The target is the cell division protein ZapA from Hoylesella saccharolytica.

Target sequence: MAKDKRDKLKIRLTVYGKEFSVNTPREDEEYYRKAALLVTDLVNFYAERFNKHKEKDEIFLMTLIDVAFRFAKTAANTDAEPYKEVINMLSEEIEACLHETSDE

Starting nanobody, numbered sequentially rather than by an antibody scheme: EVQLVESGGGLVEAGGSLRLSCVASGLDLDLYSMAWFRQVPGQEREFVSHIDWSGTSTYYADSVKGRFTISRDNAKNAMYLQMNELKPDDTAVYYCAAGIGIFGDIGDPEIYRFWGQGTQVTVSS

The predicted pose of the binder on its target:
Amino acid sequence: MAKDKRDKLKIRLTVYGKEFSVNTPREDEEYYRKAALLVTDLVNFYAERFNKHKEKDEIFLMTLIDVAFRFAKTAANTDAEPYKEVINMLSEEIEACLHETSDE
Amino acid sequence: EVQLVESGGGLVEAGGSLRLSCVASGLDLDLYSMAWFRQVPGQEREFVSHIDWSGTSTYYADSVKGRFTISRDNAKNAMYLQMNELKPDDTAVYYCAAGIGIFGDIGDPEIYRFWGQGTQVTVSS
């Protein structure tokens, strides 16, 4: 029998008219598809807006910077920010309890 | 097929409040920056507010700053504009818009690829 492939899928992505095949866990498929859409939409947008003033490699660099900016901003913003507020609140409650049991 | 659909417009007295909603179909908003523009017949579309794809950067036209609040809920594929302390000068058709790139003037309608049909807001004296 063929090997069970339920842990990984082979998908085809179209990125700006180019096709790519990747093997991915099922839970990651949506990220590959979103990445393909993002890159394609960015290249199309920058090419349409700047096609008379910039070379194709410059259009691709603008797209790369845009994607890199999104990554950098997301990395800065996805540190446990929601949990950070809860953790800070619990820490303050714990410190208050410890202070109450102290002769301070 | 991508559709952006505004709702929440209407007639309101000066000093009142309205909340506009923009719901997308055929498009996953979590990749897009969103904006509100407004237009009075015979005039150019005017920038109102912008929110980036992550929801962490917001921008407002000077004329609405402090009175309007833009927000988004990517789980509902939606964007909102809370409009408080409304003035007769806020009377316009309000359009939601979606764009993707970081290069360009957020107040320039040309950077937005998708547009709603508009919702009328009328503020009476």

All structures and effects described here come from computational prediction, not measurement.

We begin with S54R in the binder's CDR2, where Ser54 only grazes the target's Lys73 and Asn77. In predicted binding, the advantage goes to the parent sequence. The variant cannot be placed reliably on the target, perhaps because a long, positive arginine is unwelcome beside Lys73.

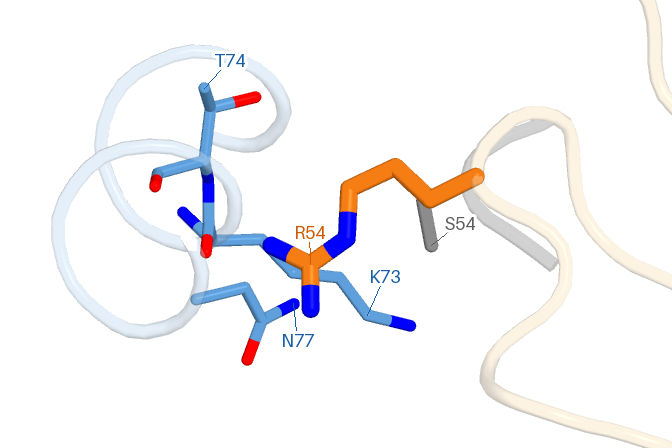
S54R laid onto the parent pose near the target's Lys73, Thr74 and Asn77, with the old side chain gray, the new one orange and target residues blue. Throughout, dashed lines are the polar contacts of just the one model drawn; the text follows the consensus of the predictions, so the two can differ.

The next design combines S54N with G101N and F103W in CDR3. Ser54 and Gly101 make only light contact, while Phe103 rests against the target's Tyr46, Met62 and Ile65 and hydrogen-bonds to Tyr46 through its backbone. Introduced together, these mutations are predicted to impair binding. No dependable pose emerges. Each adds bulk, so crowding is plausible, but we cannot say where.

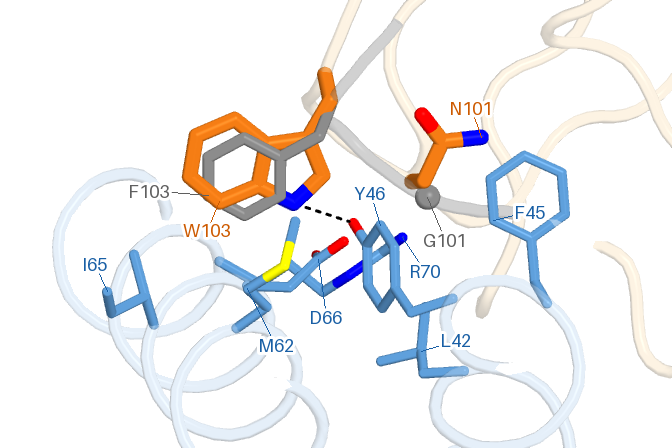
F103W and G101N near the target's Phe45, Tyr46, Met62, Ile65 and Asp66.

Ser57 in CDR2 hydrogen-bonds to the target's Lys73. With S57T, the modelled complex seems just as tightly bound. Threonine keeps the hydroxyl and the bond, and its extra methyl apparently adds little. The parent sequence stays, as it does after any tie.

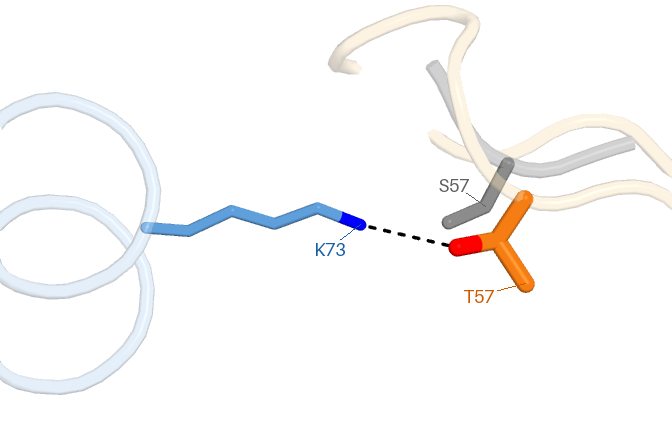
S57T beside the target's Lys73.

F103H puts a smaller, more polar ring where Phe103 meets the target's Tyr46, Met62 and Ile65. Benchmarked against the parent sequence, it ranks about equally for predicted binding. Histidine still lies against Tyr46, but the other two contacts go, as do the backbone hydrogen bonds from binder positions 102 and 103 to Tyr46. The contacts do not explain why this costs so little.

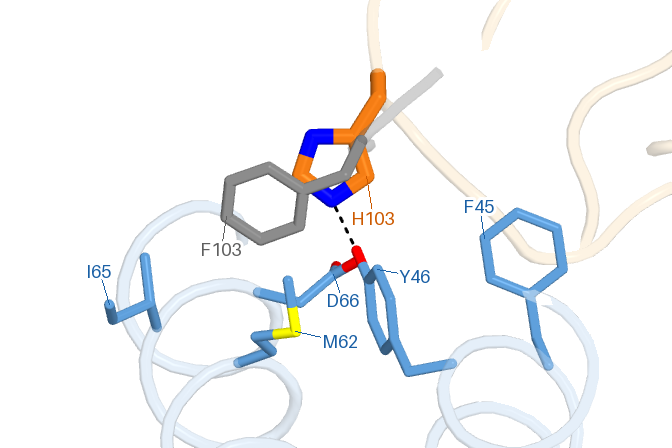
F103H among the target's Tyr46, Met62 and Ile65.

Now take G101Y, I102V and D108S, all in CDR3. Gly101 skims the target, Ile102 contacts its Asp66 and Phe69 and makes backbone hydrogen bonds to its Tyr46 and Asp66, and Asp108 forms a salt bridge with its Arg49. Swapping these in is expected to leave a weaker binder. The pose becomes uncertain. A large ring replacing glycine and the removal of a charge are both possible causes.

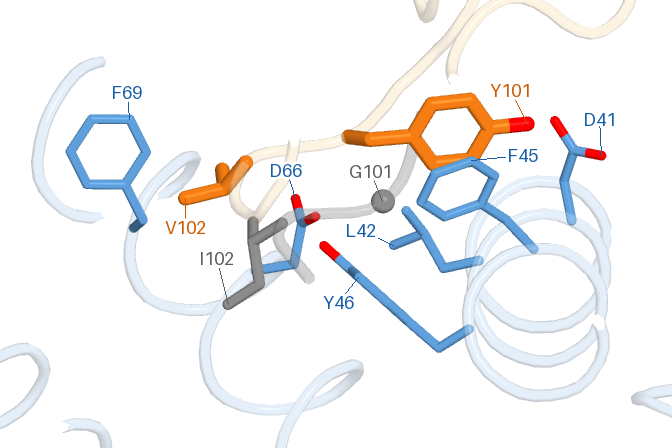
I102V and G101Y near the target's Phe45, Tyr46, Asp66 and Phe69.

D28G and I100V shorten two side chains. Asp28 in CDR1 pairs with the target's Lys34, while Ile100 in CDR3 nestles among its Leu38, Asp41, Leu42 and Phe45, with a backbone hydrogen bond to Arg70. The predicted advantage lies with the parent sequence. The variant has no trustworthy pose, which could reflect the missing charge, the reduced hydrophobic bulk or both.

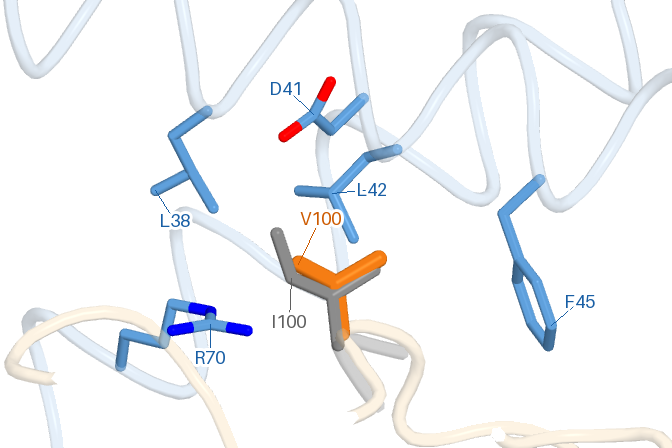
I100V near the target's Leu38, Asp41, Leu42, Phe45 and Arg70.

Trp53 in CDR2 lies against the target's Arg70 and Lys73. When introduced into this binder, W53D impairs predicted binding. No convincing complex forms, although aspartate complements both charges. The broad indole probably matters because it covers the long stems of these side chains.

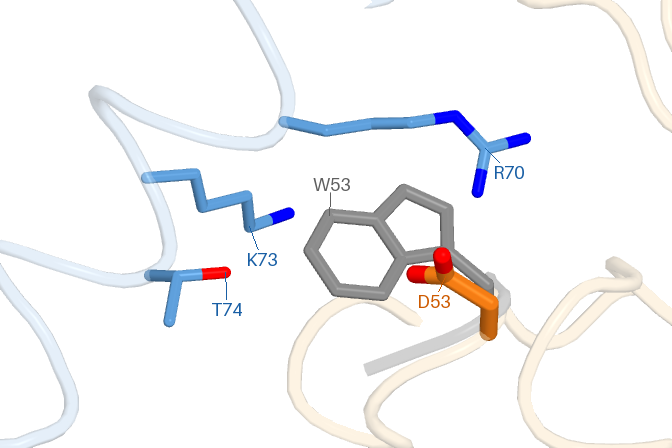
W53D laid onto the parent pose beside the target's Arg70, Lys73 and Thr74.

Y32L and T56L each replace a hydroxyl-bearing residue with leucine. Tyr32 in CDR1 hydrogen-bonds to the target's Asp41, and Thr56 in CDR2 to its Lys73. With both mutations, the modelled complex seems more loosely bound. Its geometry is unresolved. Leucine can make neither side-chain bond, though this design cannot tell us which matters.

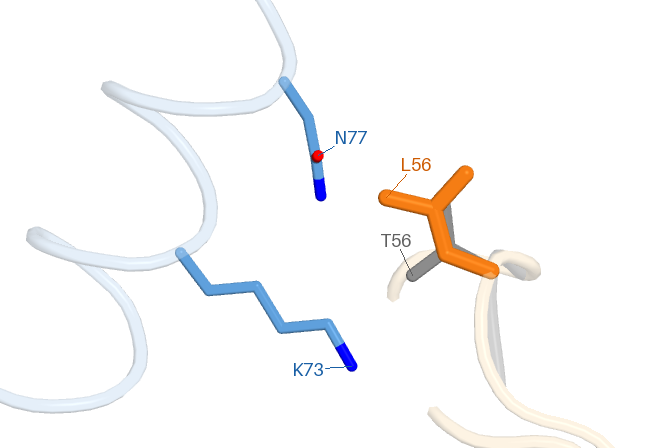
T56L laid onto the parent pose near the target's Lys73 and Asn77.

G101S alone tests the glycine that brushes the target's Leu42, Phe45, Tyr46 and Asp66. The variant ranks below the parent sequence for predicted binding. Even this small side chain leaves no reliable pose. Space may be tight, or the loop may need a backbone conformation that glycine adopts most easily. Either would fit the earlier designs carrying asparagine or tyrosine here.

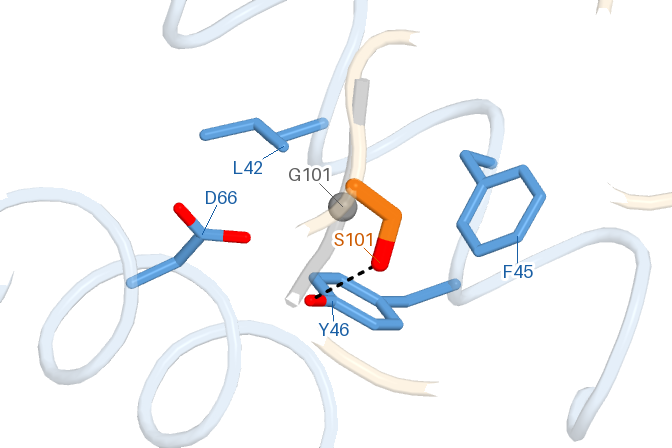
G101S among the target's Leu42, Phe45, Tyr46 and Asp66.

Arg113 in CDR3 has no consistent contact with the target at this stage. Swapping in R113L should leave an equally good binder, according to the prediction. Leucine reaches the target's Phe45, but an added hydrophobic contact does not always bring a gain.

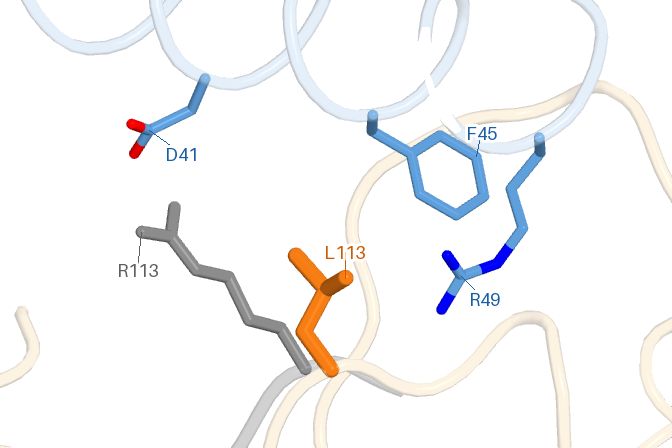
R113L near the target's Asp41, Phe45 and Arg49.

I111D places an acid in CDR3, where Ile111 lightly touches the target's Phe45 and Arg49. In predicted binding, the advantage goes to the variant. Asp111 forms a salt bridge with Arg49, so the likely reason is that a charge partner replaces a poorly used hydrophobic group. This design becomes the parent sequence.

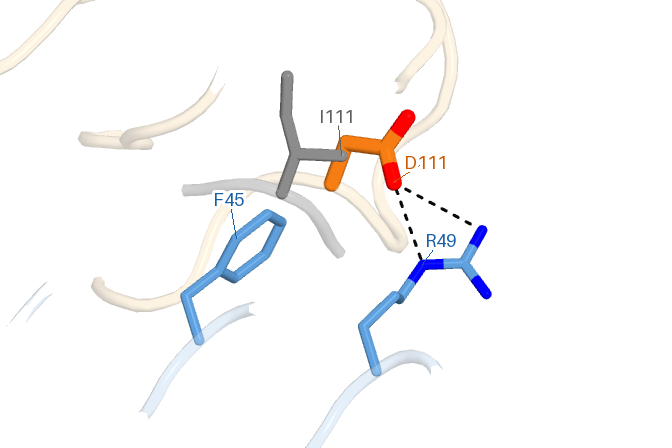
I111D beside the target's Phe45 and Arg49.

Next come D28Y and G99L. Asp28 has its salt bridge to the target's Lys34, and Gly99 in CDR3 has no regular partner. Together the mutations improve predicted binding. Tyr28 lies along the target's Lys34 and Leu37, and Leu99 meets its Phe45. The binder's Leu31 also gains contact with the target's Leu38, and Phe103 with its Asp66, while Asp108 loses its bridge to Arg49. Broader nonpolar burial probably outweighs the lost charge pairs, though neither mutation can be credited alone. Both are carried forward.

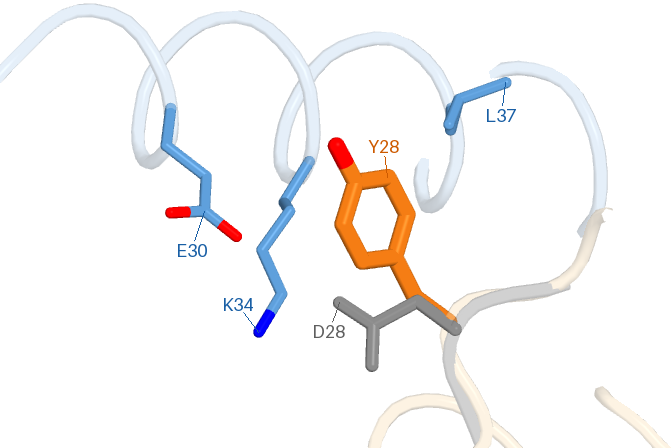
D28Y, with the old binder laid onto the new pose, near the target's Glu30, Lys34 and Leu37.

Consider T56W with R113K. Thr56 hydrogen-bonds to the target's Lys73, and in the current parent sequence Arg113 forms a salt bridge with its Asp41. The modelled complex seems about as tightly bound as before. Trp56 leans on the target's Lys73 and Thr74, Lys113 only grazes Asp41, and the binder's Phe103 reaches the target's Ile94. Gains and losses may cancel, or all may be minor. Neither mutation is kept.

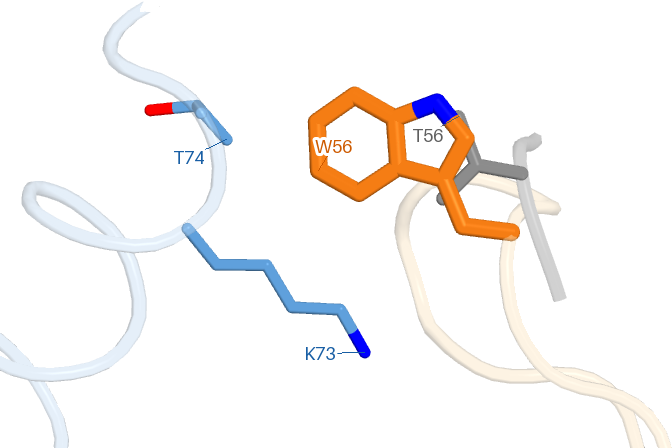
T56W beside the target's Lys73 and Thr74.

I100L and I102M reshape two hydrophobic residues of CDR3. Ile100 contacts the target's Leu38, Asp41, Leu42, Phe45 and Arg70, and Ile102 its Asp66 and Phe69. Against the parent sequence, this variant ranks far lower for predicted binding. Leu100 loses Phe45 and the backbone bond to Arg70. Met102 adds contacts with the target's Ile65 and Tyr46, but the binder's Phe103 parts from Ile65 and Asp66, and Ser57 from Lys73. Both isoleucines branch close to the backbone and neither replacement does, so shape seems to matter as well as hydrophobicity.

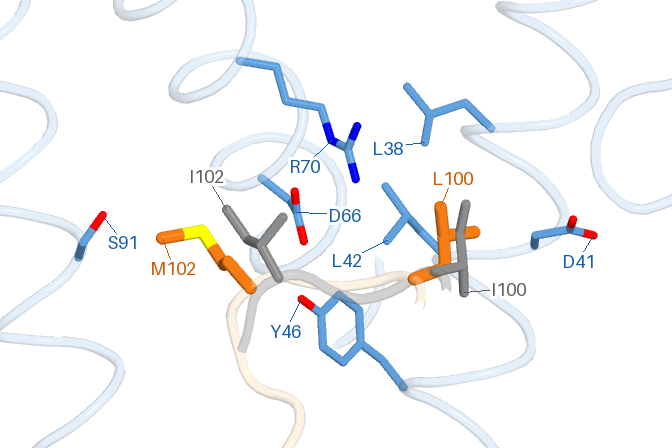
I100L and I102M near the target's Leu38, Leu42, Tyr46, Asp66 and Arg70.

Another design joins W53D, I100V and D105Q. Trp53 covers the target's Arg70 and Lys73, Ile100 sits in the patch around its Leu42, and Asp105 in CDR3 skims its Arg49. Swapping these in is predicted to leave a much weaker binder. The pose shifts, Val100 retains only a faint contact with the target's Phe45, and Gln105 has no steady partner. New salt bridges link the binder's Asp53 to the target's Arg70 and its Arg113 to Glu48, but they apparently cannot make up for the lost packing and hydrogen bonds.

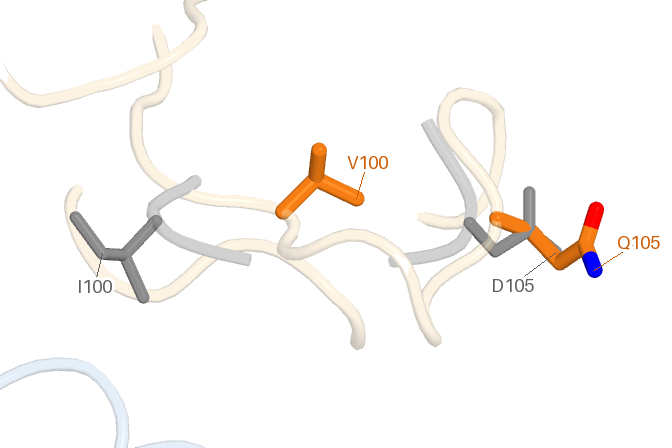
I100V and D105Q, with the old binder laid onto the new pose and no target residue close enough to draw.

T56W now appears alone, replacing the threonine that hydrogen-bonds to the target's Lys73. Against the parent sequence, predicted binding is a tie. Tryptophan rests against the target's Lys73 and Asn77. This position seems able to trade a hydrogen bond for surface contact, which hints that Y32L was the costlier mutation in the earlier leucine pair.

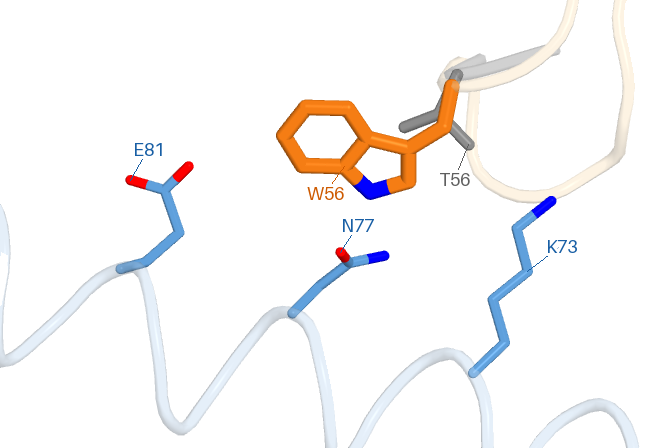
T56W near the target's Lys73, Asn77 and Glu81.

L99V, I100K and G101M alter a continuous stretch of CDR3. Leu99 contacts the target's Phe45, Ile100 fills the adjoining patch, and Gly101 passes close to its Tyr46 and Asp66. The combination severely impairs predicted binding. No credible pose remains. Lysine brings charge into a largely nonpolar site and methionine replaces a glycine that did not tolerate even serine, so either might suffice.

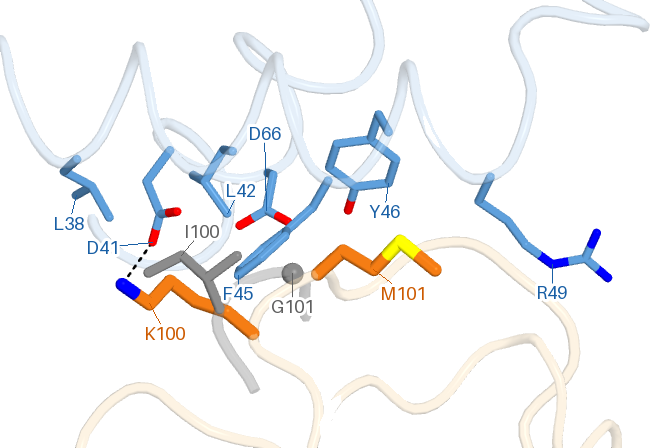
I100K and G101M near the target's Leu38, Asp41, Leu42, Phe45, Tyr46 and Asp66.

Now consider L29F, I102V and E110R. Leu29 in CDR1 and Glu110 in CDR3 have no stable target contact, while Ile102 touches the target's Asp66 and Phe69, with a backbone bond to Asp66. With these mutations, the modelled complex seems more tightly bound. Val102 keeps those interactions and adds the target's Arg70, although the binder's Thr56 loses its bond to Lys73. Phe29 and Arg110 also lack steady contacts. Valine may fit more snugly, or the other two may act indirectly on the loops, and the contacts cannot settle this. All three enter the parent sequence.

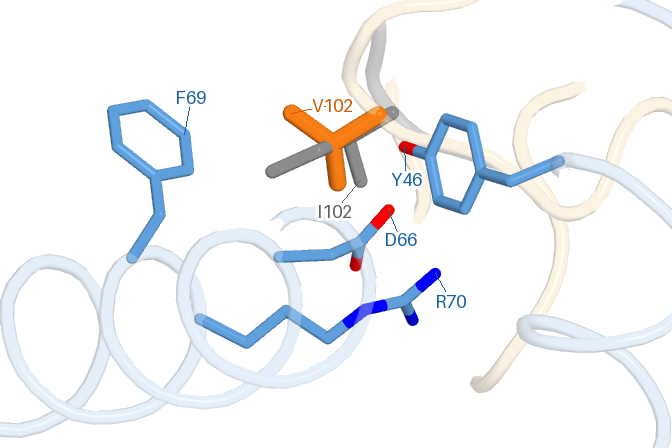
I102V among the target's Tyr46, Asp66, Phe69 and Arg70.

L31I, D52F and I100L touch all three CDRs. Leu31 contacts the target's Lys34 and Leu38, and Asp52 forms a salt bridge with its Lys73. Ile100 occupies its usual patch and, like Leu31, hydrogen-bonds through its backbone to the target's Arg70. This variant ranks far below the parent sequence for predicted binding. It has no dependable pose, plausibly because it removes a charge pair while reshaping both residues that hold Arg70.

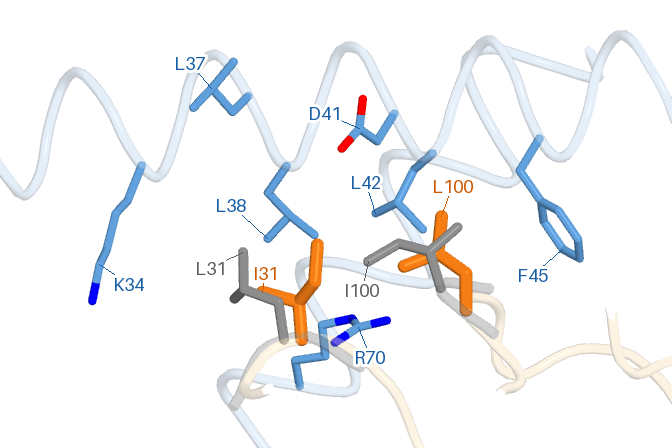
I100L and L31I near the target's Lys34, Leu38, Leu42, Phe45 and Arg70.

The best design therefore carries D28Y, L29F, G99L, I102V, E110R and I111D. Its predicted binding is far better than that of the starting nanobody, and its modelled interface is moderately confident.

Final sequence: EVQLVESGGGLVEAGGSLRLSCVASGLYFDLYSMAWFRQVPGQEREFVSHIDWSGTSTYYADSVKGRFTISRDNAKNAMYLQMNELKPDDTAVYYCAALIGVFGDIGDPRDYRFWGQGTQVTVSS

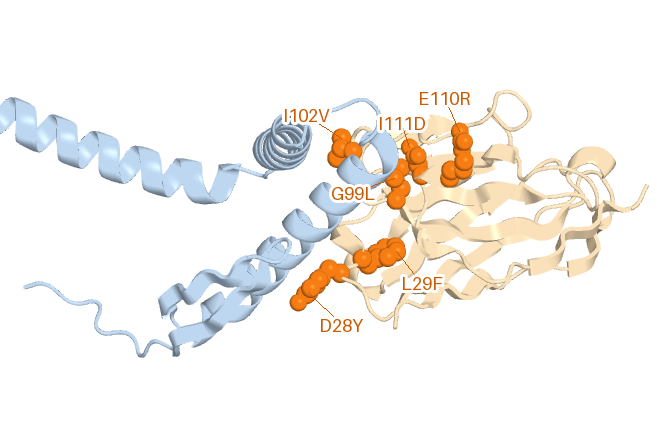
The whole final complex, with the target pale blue, the binder pale orange and side chains that differ from the start shown as orange spheres.

On this helical face of ZapA, the predictions favor a closely fitted, hydrophobic CDR3. They favor leucine at binder position 99 against the target's Phe45, isoleucine at 100 among its Leu38, Leu42 and Phe45, glycine at 101, and valine or isoleucine at 102 against its Asp66 and Phe69. Position 103 presents a ring to the target's Tyr46, and either phenylalanine or histidine serves. The binder's Tyr28 and Leu31 extend the packing over the target's Lys34, Leu37 and Leu38, while Trp53 covers its Phe69, Arg70 and Lys73.

Around this core, the predictions favor matched polar partners. The binder's Asp111 pairs with the target's Arg49, Asp30 with its Lys34, and Asp52 with its Lys73. The binder's Tyr32 hydrogen-bonds to the target's Asp41, and serine or threonine at 57 to its Lys73. Binder positions 56 and 113 appear more forgiving.

The clearest things to avoid are a side chain at binder position 101, arginine at 54 and aspartate in place of Trp53. Replacing Ile100 also looks risky, since every design that does so is predicted to bind less well, although none changes that residue alone.